# Side-chain changes in a minibinder against a MaoC family dehydratase

The target is a MaoC family dehydratase from Actinomycetes. Its binding site spans several strands, the adjoining loops and a neighbouring helical region.

Target sequence: MTRIIASADEARALIGEPLGVSEAILVDQTRIDDFADATDDHQWIHIDTEKARSSAFGGTIAHGYLTLSLLPRFASQIYRLDFGAARLNYGSNKVRYPTPVRSGSVLRATATLIDVRPAPQGTFVTARYTITADGAPKPACVAETITLVIA

Starting minibinder, 69 residues: QENWEEYYSEEADIFQQAMMVLIEWYDENGRPITKSELKELKGDELAERFIKALDEAGIKVPSDEEYRR

Computed backbone of the complex, before any changes:
């Protein structure tokens, strides 16, 4: 169930509270290959299934940026900032990739708001996400994102 | 329960460095690096940290015996 956050005041009241868990997303080889084509990043560890299988990795892995790029879809399944005229992807703070995403992994995300503050055009909302792969010992990605909600 | 500081630690940096060494070695040599080669390349202490970090992520660096078998 997607949590609806109807005002900056409500967002601020929710700082520190887990907002929920997304649905699952499969990261298969087709998705990885498509991302490689879209970004022109064809490093062998992502796309060369025979070479990757023979390596210490035992198979291909997703680009870290692919995992990060899934955040808007995950976020939409966890909560919605339902105030203001528009929501802009303003940027991100620190991002890390604690464990690789193997081809065939199923990913889910959780989110928590960590900051809500005024901006010249509205409100900055900062969220922390943890993206996990089923069965993995550590998160696939941990990230802080900044949304600008335009008044 | 907040363990976000762990993701910015020196050990997190060690894991990323280890990943890069594995990728670069395979690209240059056409085969996986072995534990002894990693120790020769990085020294015993740092190599053991690399091996431990990789193992915790499910990535096994082979021994010379496992590779040559």
């Amino acid at each position: 169930m997607t949590r609806i956050i109807a005002s900056a005041d409500e967002a601020r009241a929710l700082i520190g509270e887990p907002l929920g868990v997304s649905e699952a997303i499969l990261v298969d080889q087709t998705r990885i290959d498509d991302f490689a084509d879209a970004t022109d990043d064809h490093q062998w560890i992502h796309i060369d299934t025979e070479k990757a299988r023979s390596s210490a990795f035992g198979g291909t892995i997703a680009h870290g940026y692919l995992t990060l790029s899934l955040l808007p879809r995950f976020a939409s399944q966890i909560y919605r900032l339902d105030f203001g005229a528009a929501r802009l992807n303003y940027g991100s703070n620190k991002v890390r990739y604690p464990t690789p995403v193997r081809s065939g992994s199923v990913l889910r995300a959780t989110a928590t708001l960590i900051d809500v503050r005024p901006a010249p055009q509205g409100t900055f909302v900062t969220a922390r996400y943890t993206i996990t792969a089923d069965g993995a010992p550590k998160p696939a990605c941990v990230a802080e994102t900044i949304t600008l909600v335009i008044a | 329960q907040e363990n976000w500081e762990e993701y910015y630690s020196e050990e997190a940096d060690i894991f990323q460095q280890a990943m890069m060494v594995l990728i670069e070695w395979y690209d240059e040599n056409g085969r996986p690096i072995t534990k002894s080669e990693l120790k020769e390349l990085k020294g015993d202490e740092l190599a053991e940290r690399f091996i431990k970090a990789l193992d915790e992520a499910g990535i096994k660096v082979p021994s010379d015996e496992e590779y040559r078998r």

All structures and binding effects described here are predicted by computation, and none has been measured. Each mutant is compared with its parent, the best design up to that point.

## p.Trp4Arg

The p.Trp4Arg mutant ranks worse than the starting design and is set aside. In binder helix 1, Trp4 lies against target Arg128, Tyr129, Val142 and Ala143, whereas arginine only grazes target Arg128 and Thr130. A broad ring probably covers these strands better than a flexible cation beside another positive charge.

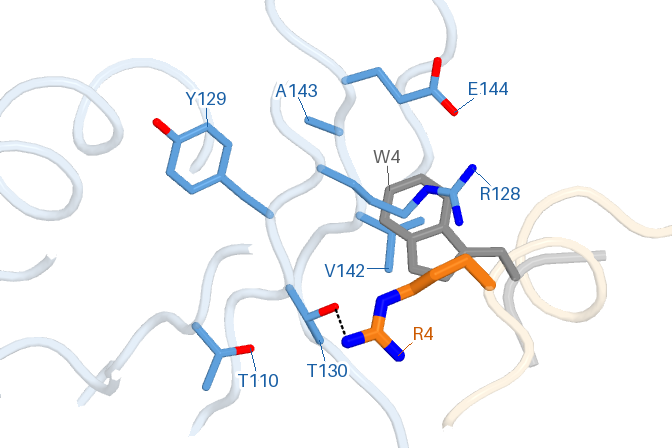
The p.Trp4Arg change, old side chain in gray and new in orange, with target residues including Arg128 and Val142 in blue. In every panel, a dashed line is a polar contact in that particular model; the text goes by what most predictions agree on, which may be fewer bonds.

## p.Asp27Gly

The p.Asp27Gly change is predicted to be tolerated, without gain, and is not kept. Binder Asp27, in helix 2, touches target Trp44 and forms a salt bridge with target Lys51. Glycine all but loses these contacts, suggesting that they contribute little.

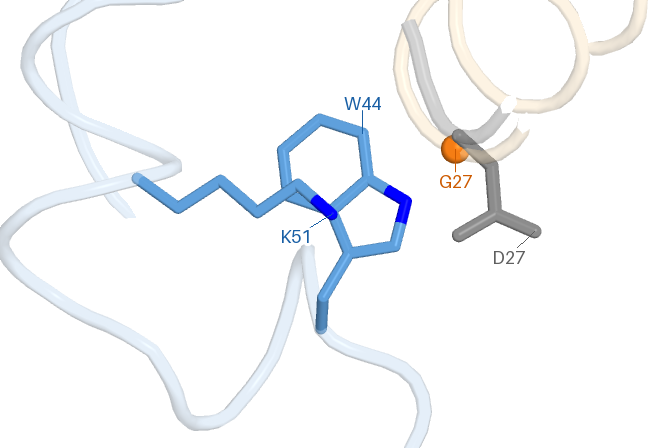
The p.Asp27Gly change beside target Trp44 and Lys51.

## p.Phe15Tyr

The calculation favors p.Phe15Tyr, and this mutant becomes the parent. Either ring rests on target Pro98 from binder helix 2, a common pairing of aromatic ring and proline. The hydroxyl makes no new contact that would explain the gain.

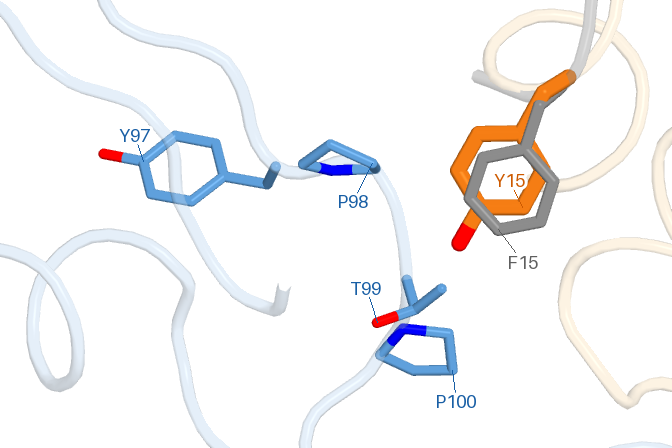
The p.Phe15Tyr change with target Tyr97 through Pro100.

## p.Leu22Ser

With p.Leu22Ser, the design is expected to be a far weaker binder, so leucine stays. Binder Leu22, in helix 2, meets target Phe57, which serine scarcely reaches. A small polar side chain probably leaves this hydrophobic ring poorly covered.

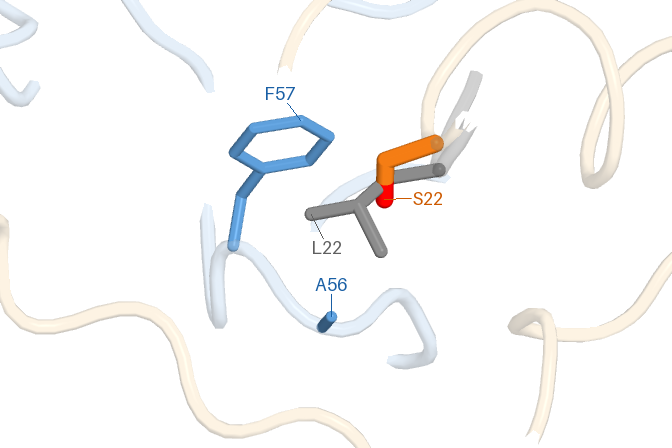
The p.Leu22Ser change near target Ala56 and Phe57.

## p.Ala12Tyr and p.Tyr26Phe

Together, p.Ala12Tyr and p.Tyr26Phe rank better, and both helix 2 changes are carried forward. Binder Ala12 has no stable contact, but Tyr12 lies along target Arg96 and Tyr97 and hydrogen-bonds to the Tyr97 backbone. Binder Gln16 loses its own bond to that backbone, while binder Tyr7 gains packing and a backbone hydrogen bond with target Arg96.

Binder Phe26 stays against target Trp44, Lys51 and Ser55, exchanging a hydrogen bond to target Ser54 for simple contact. The network around Tyr12 is a plausible source of the gain, although this mutant cannot separate the two changes.

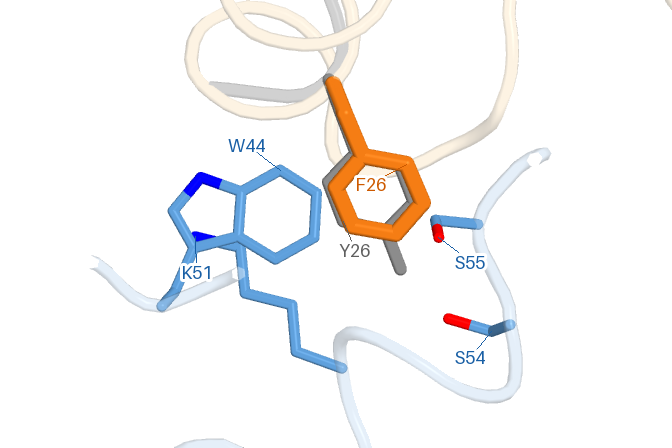
The p.Tyr26Phe change among target Trp44, Lys51, Ser54 and Ser55.

## p.Tyr12Lys

The p.Tyr12Lys change is predicted to be severely damaging and is dropped. Lysine leaves target Arg96 and Tyr97 to touch Pro98 and bond to its backbone, and binder Tyr7 loses its hold on Arg96. A ring likely suits the flat guanidinium group of this arginine better than a like charge does.

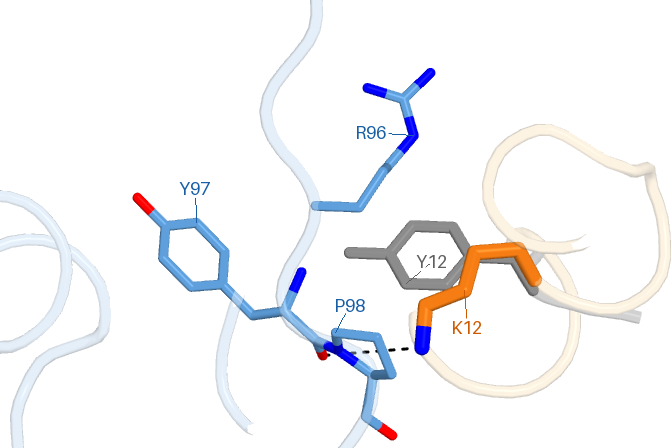
The p.Tyr12Lys change with target Arg96, Tyr97 and Pro98.

## p.Ile59Phe

The calculation disfavors p.Ile59Phe, leaving the parent in place. From a binder loop, Ile59 nestles against target Ala56, Phe57 and Pro100. Phenylalanine trades target Ala56 for Arg102. New contacts elsewhere, including a backbone hydrogen bond from binder Ala57 to target Thr99, do not compensate, so shape may matter more here than hydrophobic bulk.

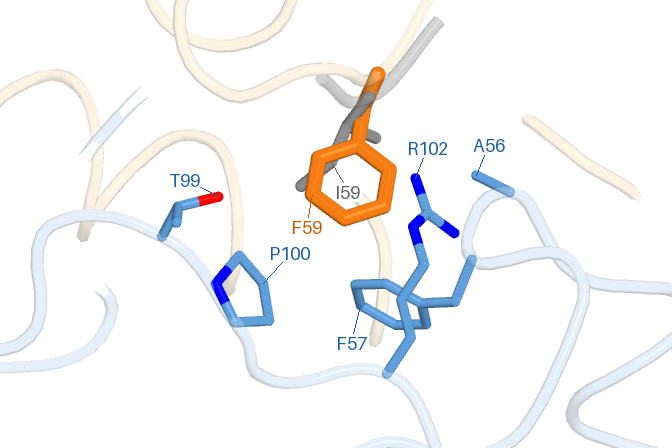
The p.Ile59Phe change near target Ala56, Phe57, Pro100 and Arg102.

## p.Glu56Asp

The p.Glu56Asp mutant ranks about level with the parent and is not adopted. In binder helix 4, the shorter aspartate loses the salt bridge that glutamate makes with target Lys138. That pair appears dispensable, perhaps because water competes for the charges.

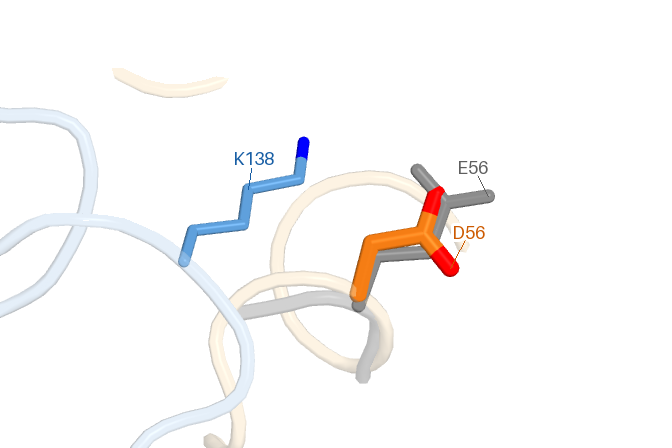
The p.Glu56Asp change beside target Lys138.

## p.Met19Glu and p.Ile59Val

Combining p.Met19Glu with p.Ile59Val gives a mutant that ranks far worse and is discarded. In the parent, binder Met19 and Ile59 both contact target Phe57. The mutant cannot be placed reliably on the target, so its contacts are unknown. A charge beside the ring and a smaller hydrophobic side chain could each contribute.

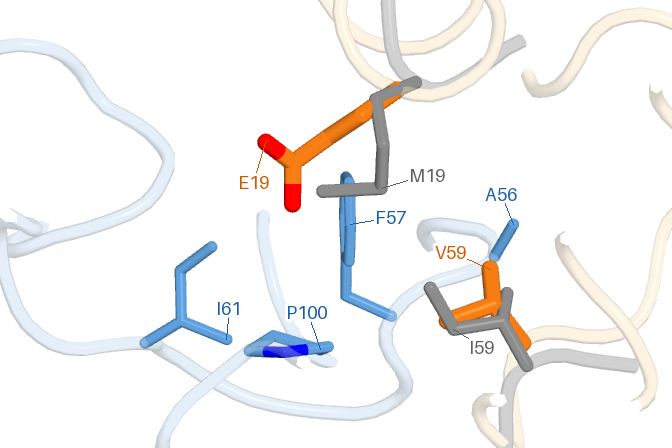
The p.Met19Glu and p.Ile59Val changes with target Ala56, Phe57, Ile61 and Pro100.

## p.Lys60Asn

The p.Lys60Asn change is predicted to be neutral, and the parent stands. Both side chains merely brush target Ala56, consistent with a peripheral role for this binder loop position.

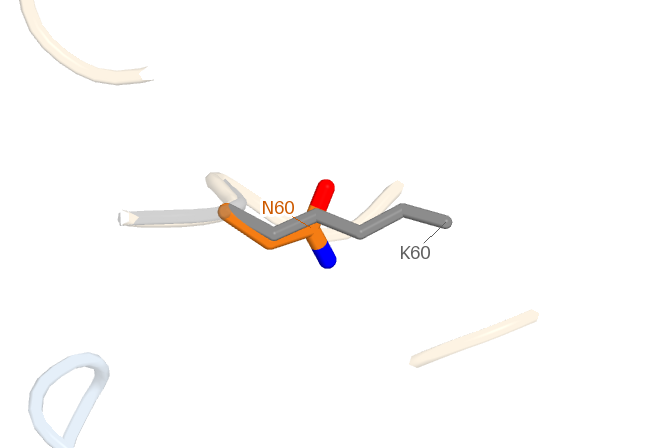
The p.Lys60Asn change, with no target residue close enough to draw.

## p.Tyr12Thr

The p.Tyr12Thr mutant is strongly disfavored by the calculation, so tyrosine remains. Threonine hardly reaches target Arg96 and loses target Tyr97, and binder Tyr7 again lets go of Arg96. Binder Gln16 regains its bond to the Tyr97 backbone without rescuing the design. Since an uncharged replacement also fares badly, loss of the tyrosine itself is the likelier common cause.

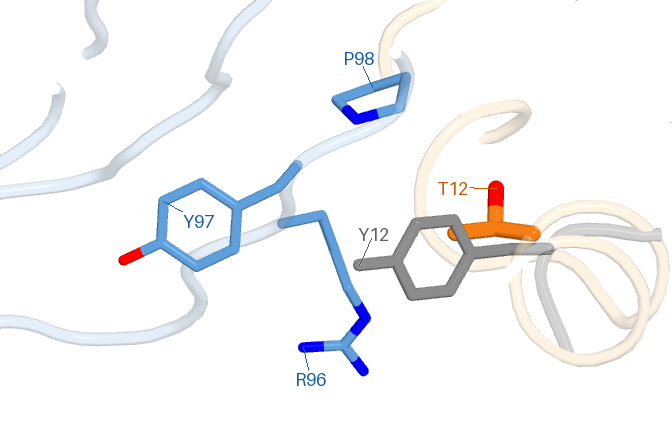
The p.Tyr12Thr change with target Arg96, Tyr97 and Pro98.

## p.Phe26His

The p.Phe26His change is predicted to be advantageous and enters the parent. Histidine keeps the phenylalanine's contacts with target Trp44, Lys51 and Ser55 but loses Ser54. A smaller, more polar ring may suit this partly polar surface, though the contacts alone do not explain the gain.

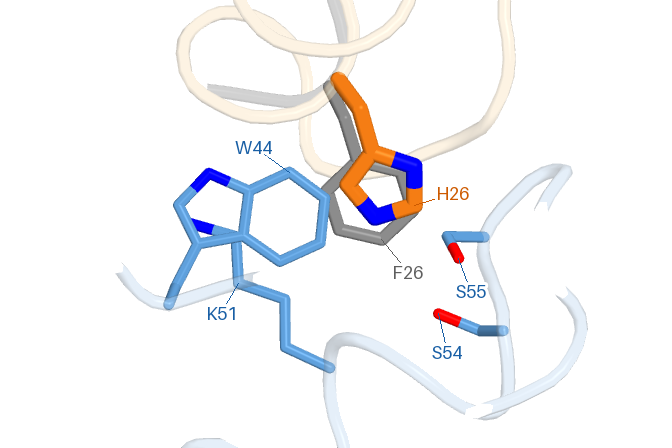
The p.Phe26His change among target Trp44, Lys51, Ser54 and Ser55.

## p.Asp27Glu

With p.Asp27Glu, the rank is essentially unchanged, and aspartate is retained. Glutamate still touches target Trp44 and now hydrogen-bonds to it, but gives up the salt bridge to target Lys51. Like glycine earlier, it suggests a permissive position.

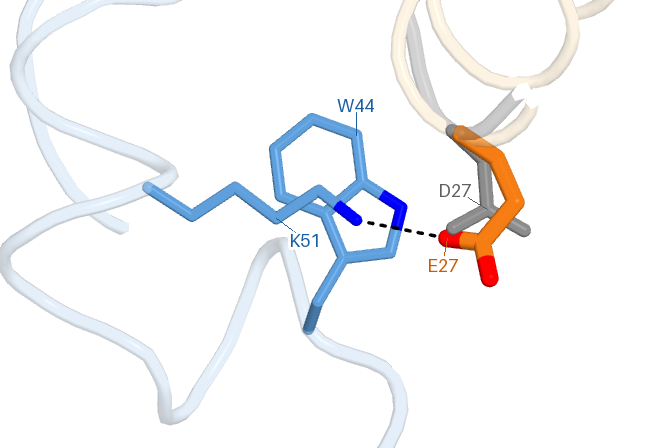
The p.Asp27Glu change beside target Trp44 and Lys51.

## p.Tyr15Phe and p.His26Phe

The mutant carrying p.Tyr15Phe and p.His26Phe is expected to be a weaker binder and is not kept. Binder residue 15 still rests on target Pro98, and binder residue 26 regains target Ser54. The result agrees with the earlier single changes at these positions and shows that an added contact need not bring an advantage.

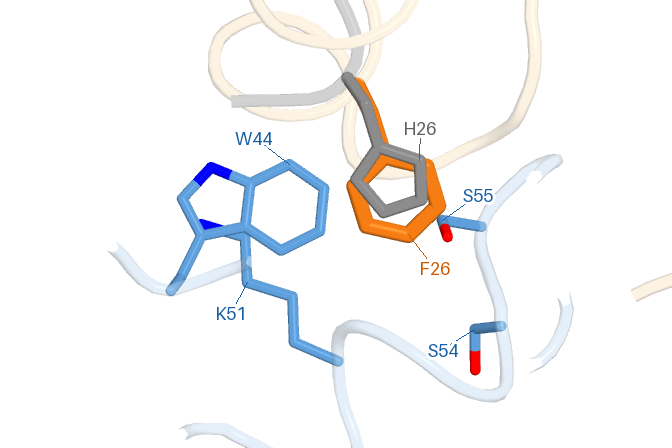
The p.His26Phe change among target Trp44, Lys51, Ser54 and Ser55.

## p.Gln1Gly

The calculation is indifferent to p.Gln1Gly, and the parent stays. Glycine loses the hydrogen bond from binder Gln1 to target Thr112, which may be worth little at a mobile chain end.

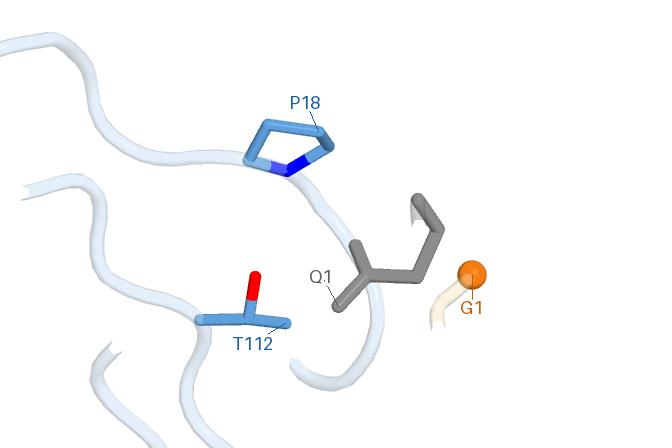
The p.Gln1Gly change near target Pro18 and Thr112.

## p.Glu2Thr and p.Tyr8Asp

The pair p.Glu2Thr and p.Tyr8Asp ranks about the same as the parent and is not carried forward. Where binder Glu2 only skims target Thr130, threonine hydrogen-bonds to it, makes a backbone bond with target Arg128 and touches target Val142. Binder Tyr8 lies against target Lys94 and Arg96, and aspartate forms salt bridges with both. Binder Trp4 also gains contacts. The cost of desolvating polar groups, or of losing the ring, may offset these additions.

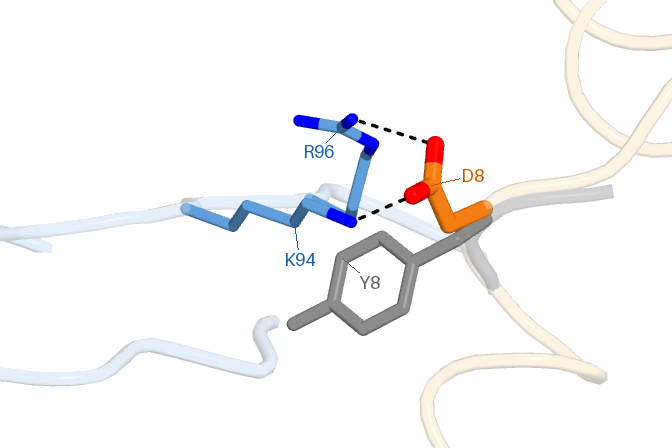
The p.Tyr8Asp change beside target Lys94 and Arg96.

## p.Gln1Met

The p.Gln1Met change is predicted to be tolerated but does not displace the parent. Methionine, like glycine, loses the bond to target Thr112 and finds no lasting partner, again suggesting that the binder's first residue matters little.

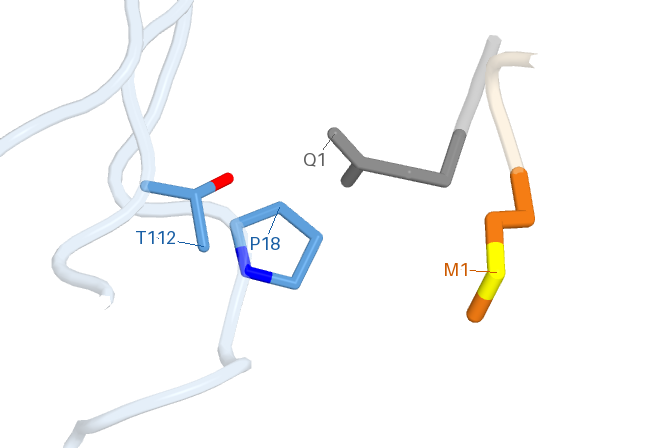
The p.Gln1Met change near target Pro18 and Thr112.

## p.Glu6Leu and p.Ile59Asn

With p.Glu6Leu and p.Ile59Asn, the design ranks far worse, and neither is kept. Leucine removes a salt bridge from binder helix 1 to target Lys138. Asparagine keeps target Phe57 but loses Ala56 and Pro100, and neighbouring binder Gly58 loses its backbone bond to target Arg102. A polar amide on this hydrophobic patch is a plausible cause, although neither change is tested alone.

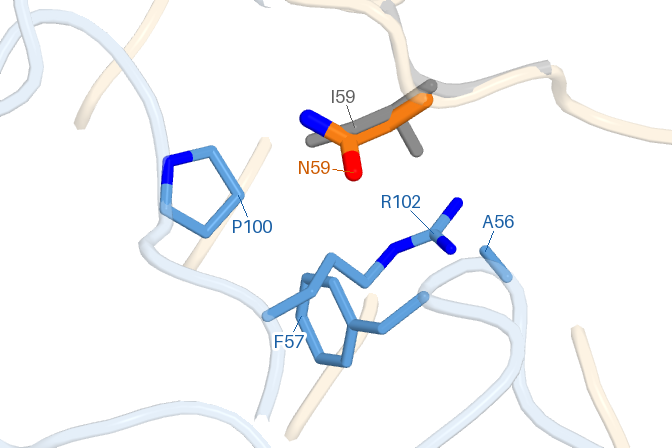
The p.Ile59Asn change near target Ala56, Phe57, Pro100 and Arg102.

## The design with p.Ala12Tyr, p.Phe15Tyr and p.Tyr26His

The best design overall carries p.Ala12Tyr, p.Phe15Tyr and p.Tyr26His, all in helix 2. It ranks far better than the starting design, and its interface is predicted with confidence.

Final sequence: QENWEEYYSEEYDIYQQAMMVLIEWHDENGRPITKSELKELKGDELAERFIKALDEAGIKVPSDEEYRR

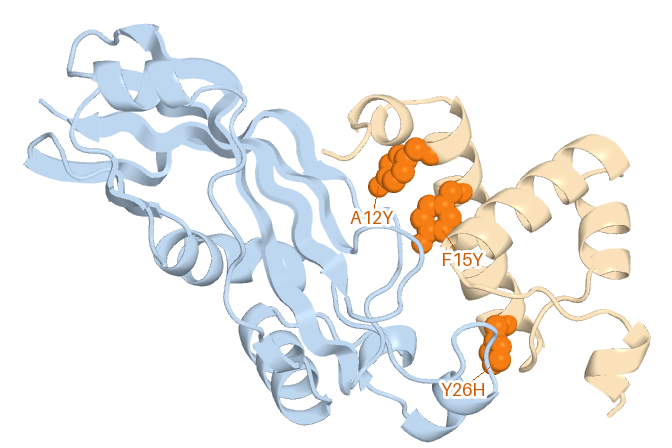
The final complex, with the target in pale blue, the binder in pale orange and side chains that differ from the start as orange spheres.

The predictions favor a binder with aromatic side chains along the target's strands and adjoining loop: Trp4 against target Arg128 and Val142, Tyr12 against target Arg96 and Tyr97, and Tyr15 on target Pro98. Around target Phe57, they favor aliphatic residues, namely binder Leu22, Ile59 and, less certainly, Met19. Beside target Trp44 and Lys51, histidine is preferred to phenylalanine at binder position 26.

Binder positions 1, 27, 56 and 60 tolerate the changes tried, and extra salt bridges bring no evident reward. The calculation disfavors replacing the rings at binder positions 4 and 12 with cations, shrinking residue 12 or 22 to a small polar side chain, and enlarging Ile59 to phenylalanine. Polar residues at binder positions 19 and 59 also appear best avoided, although that evidence comes only from paired changes.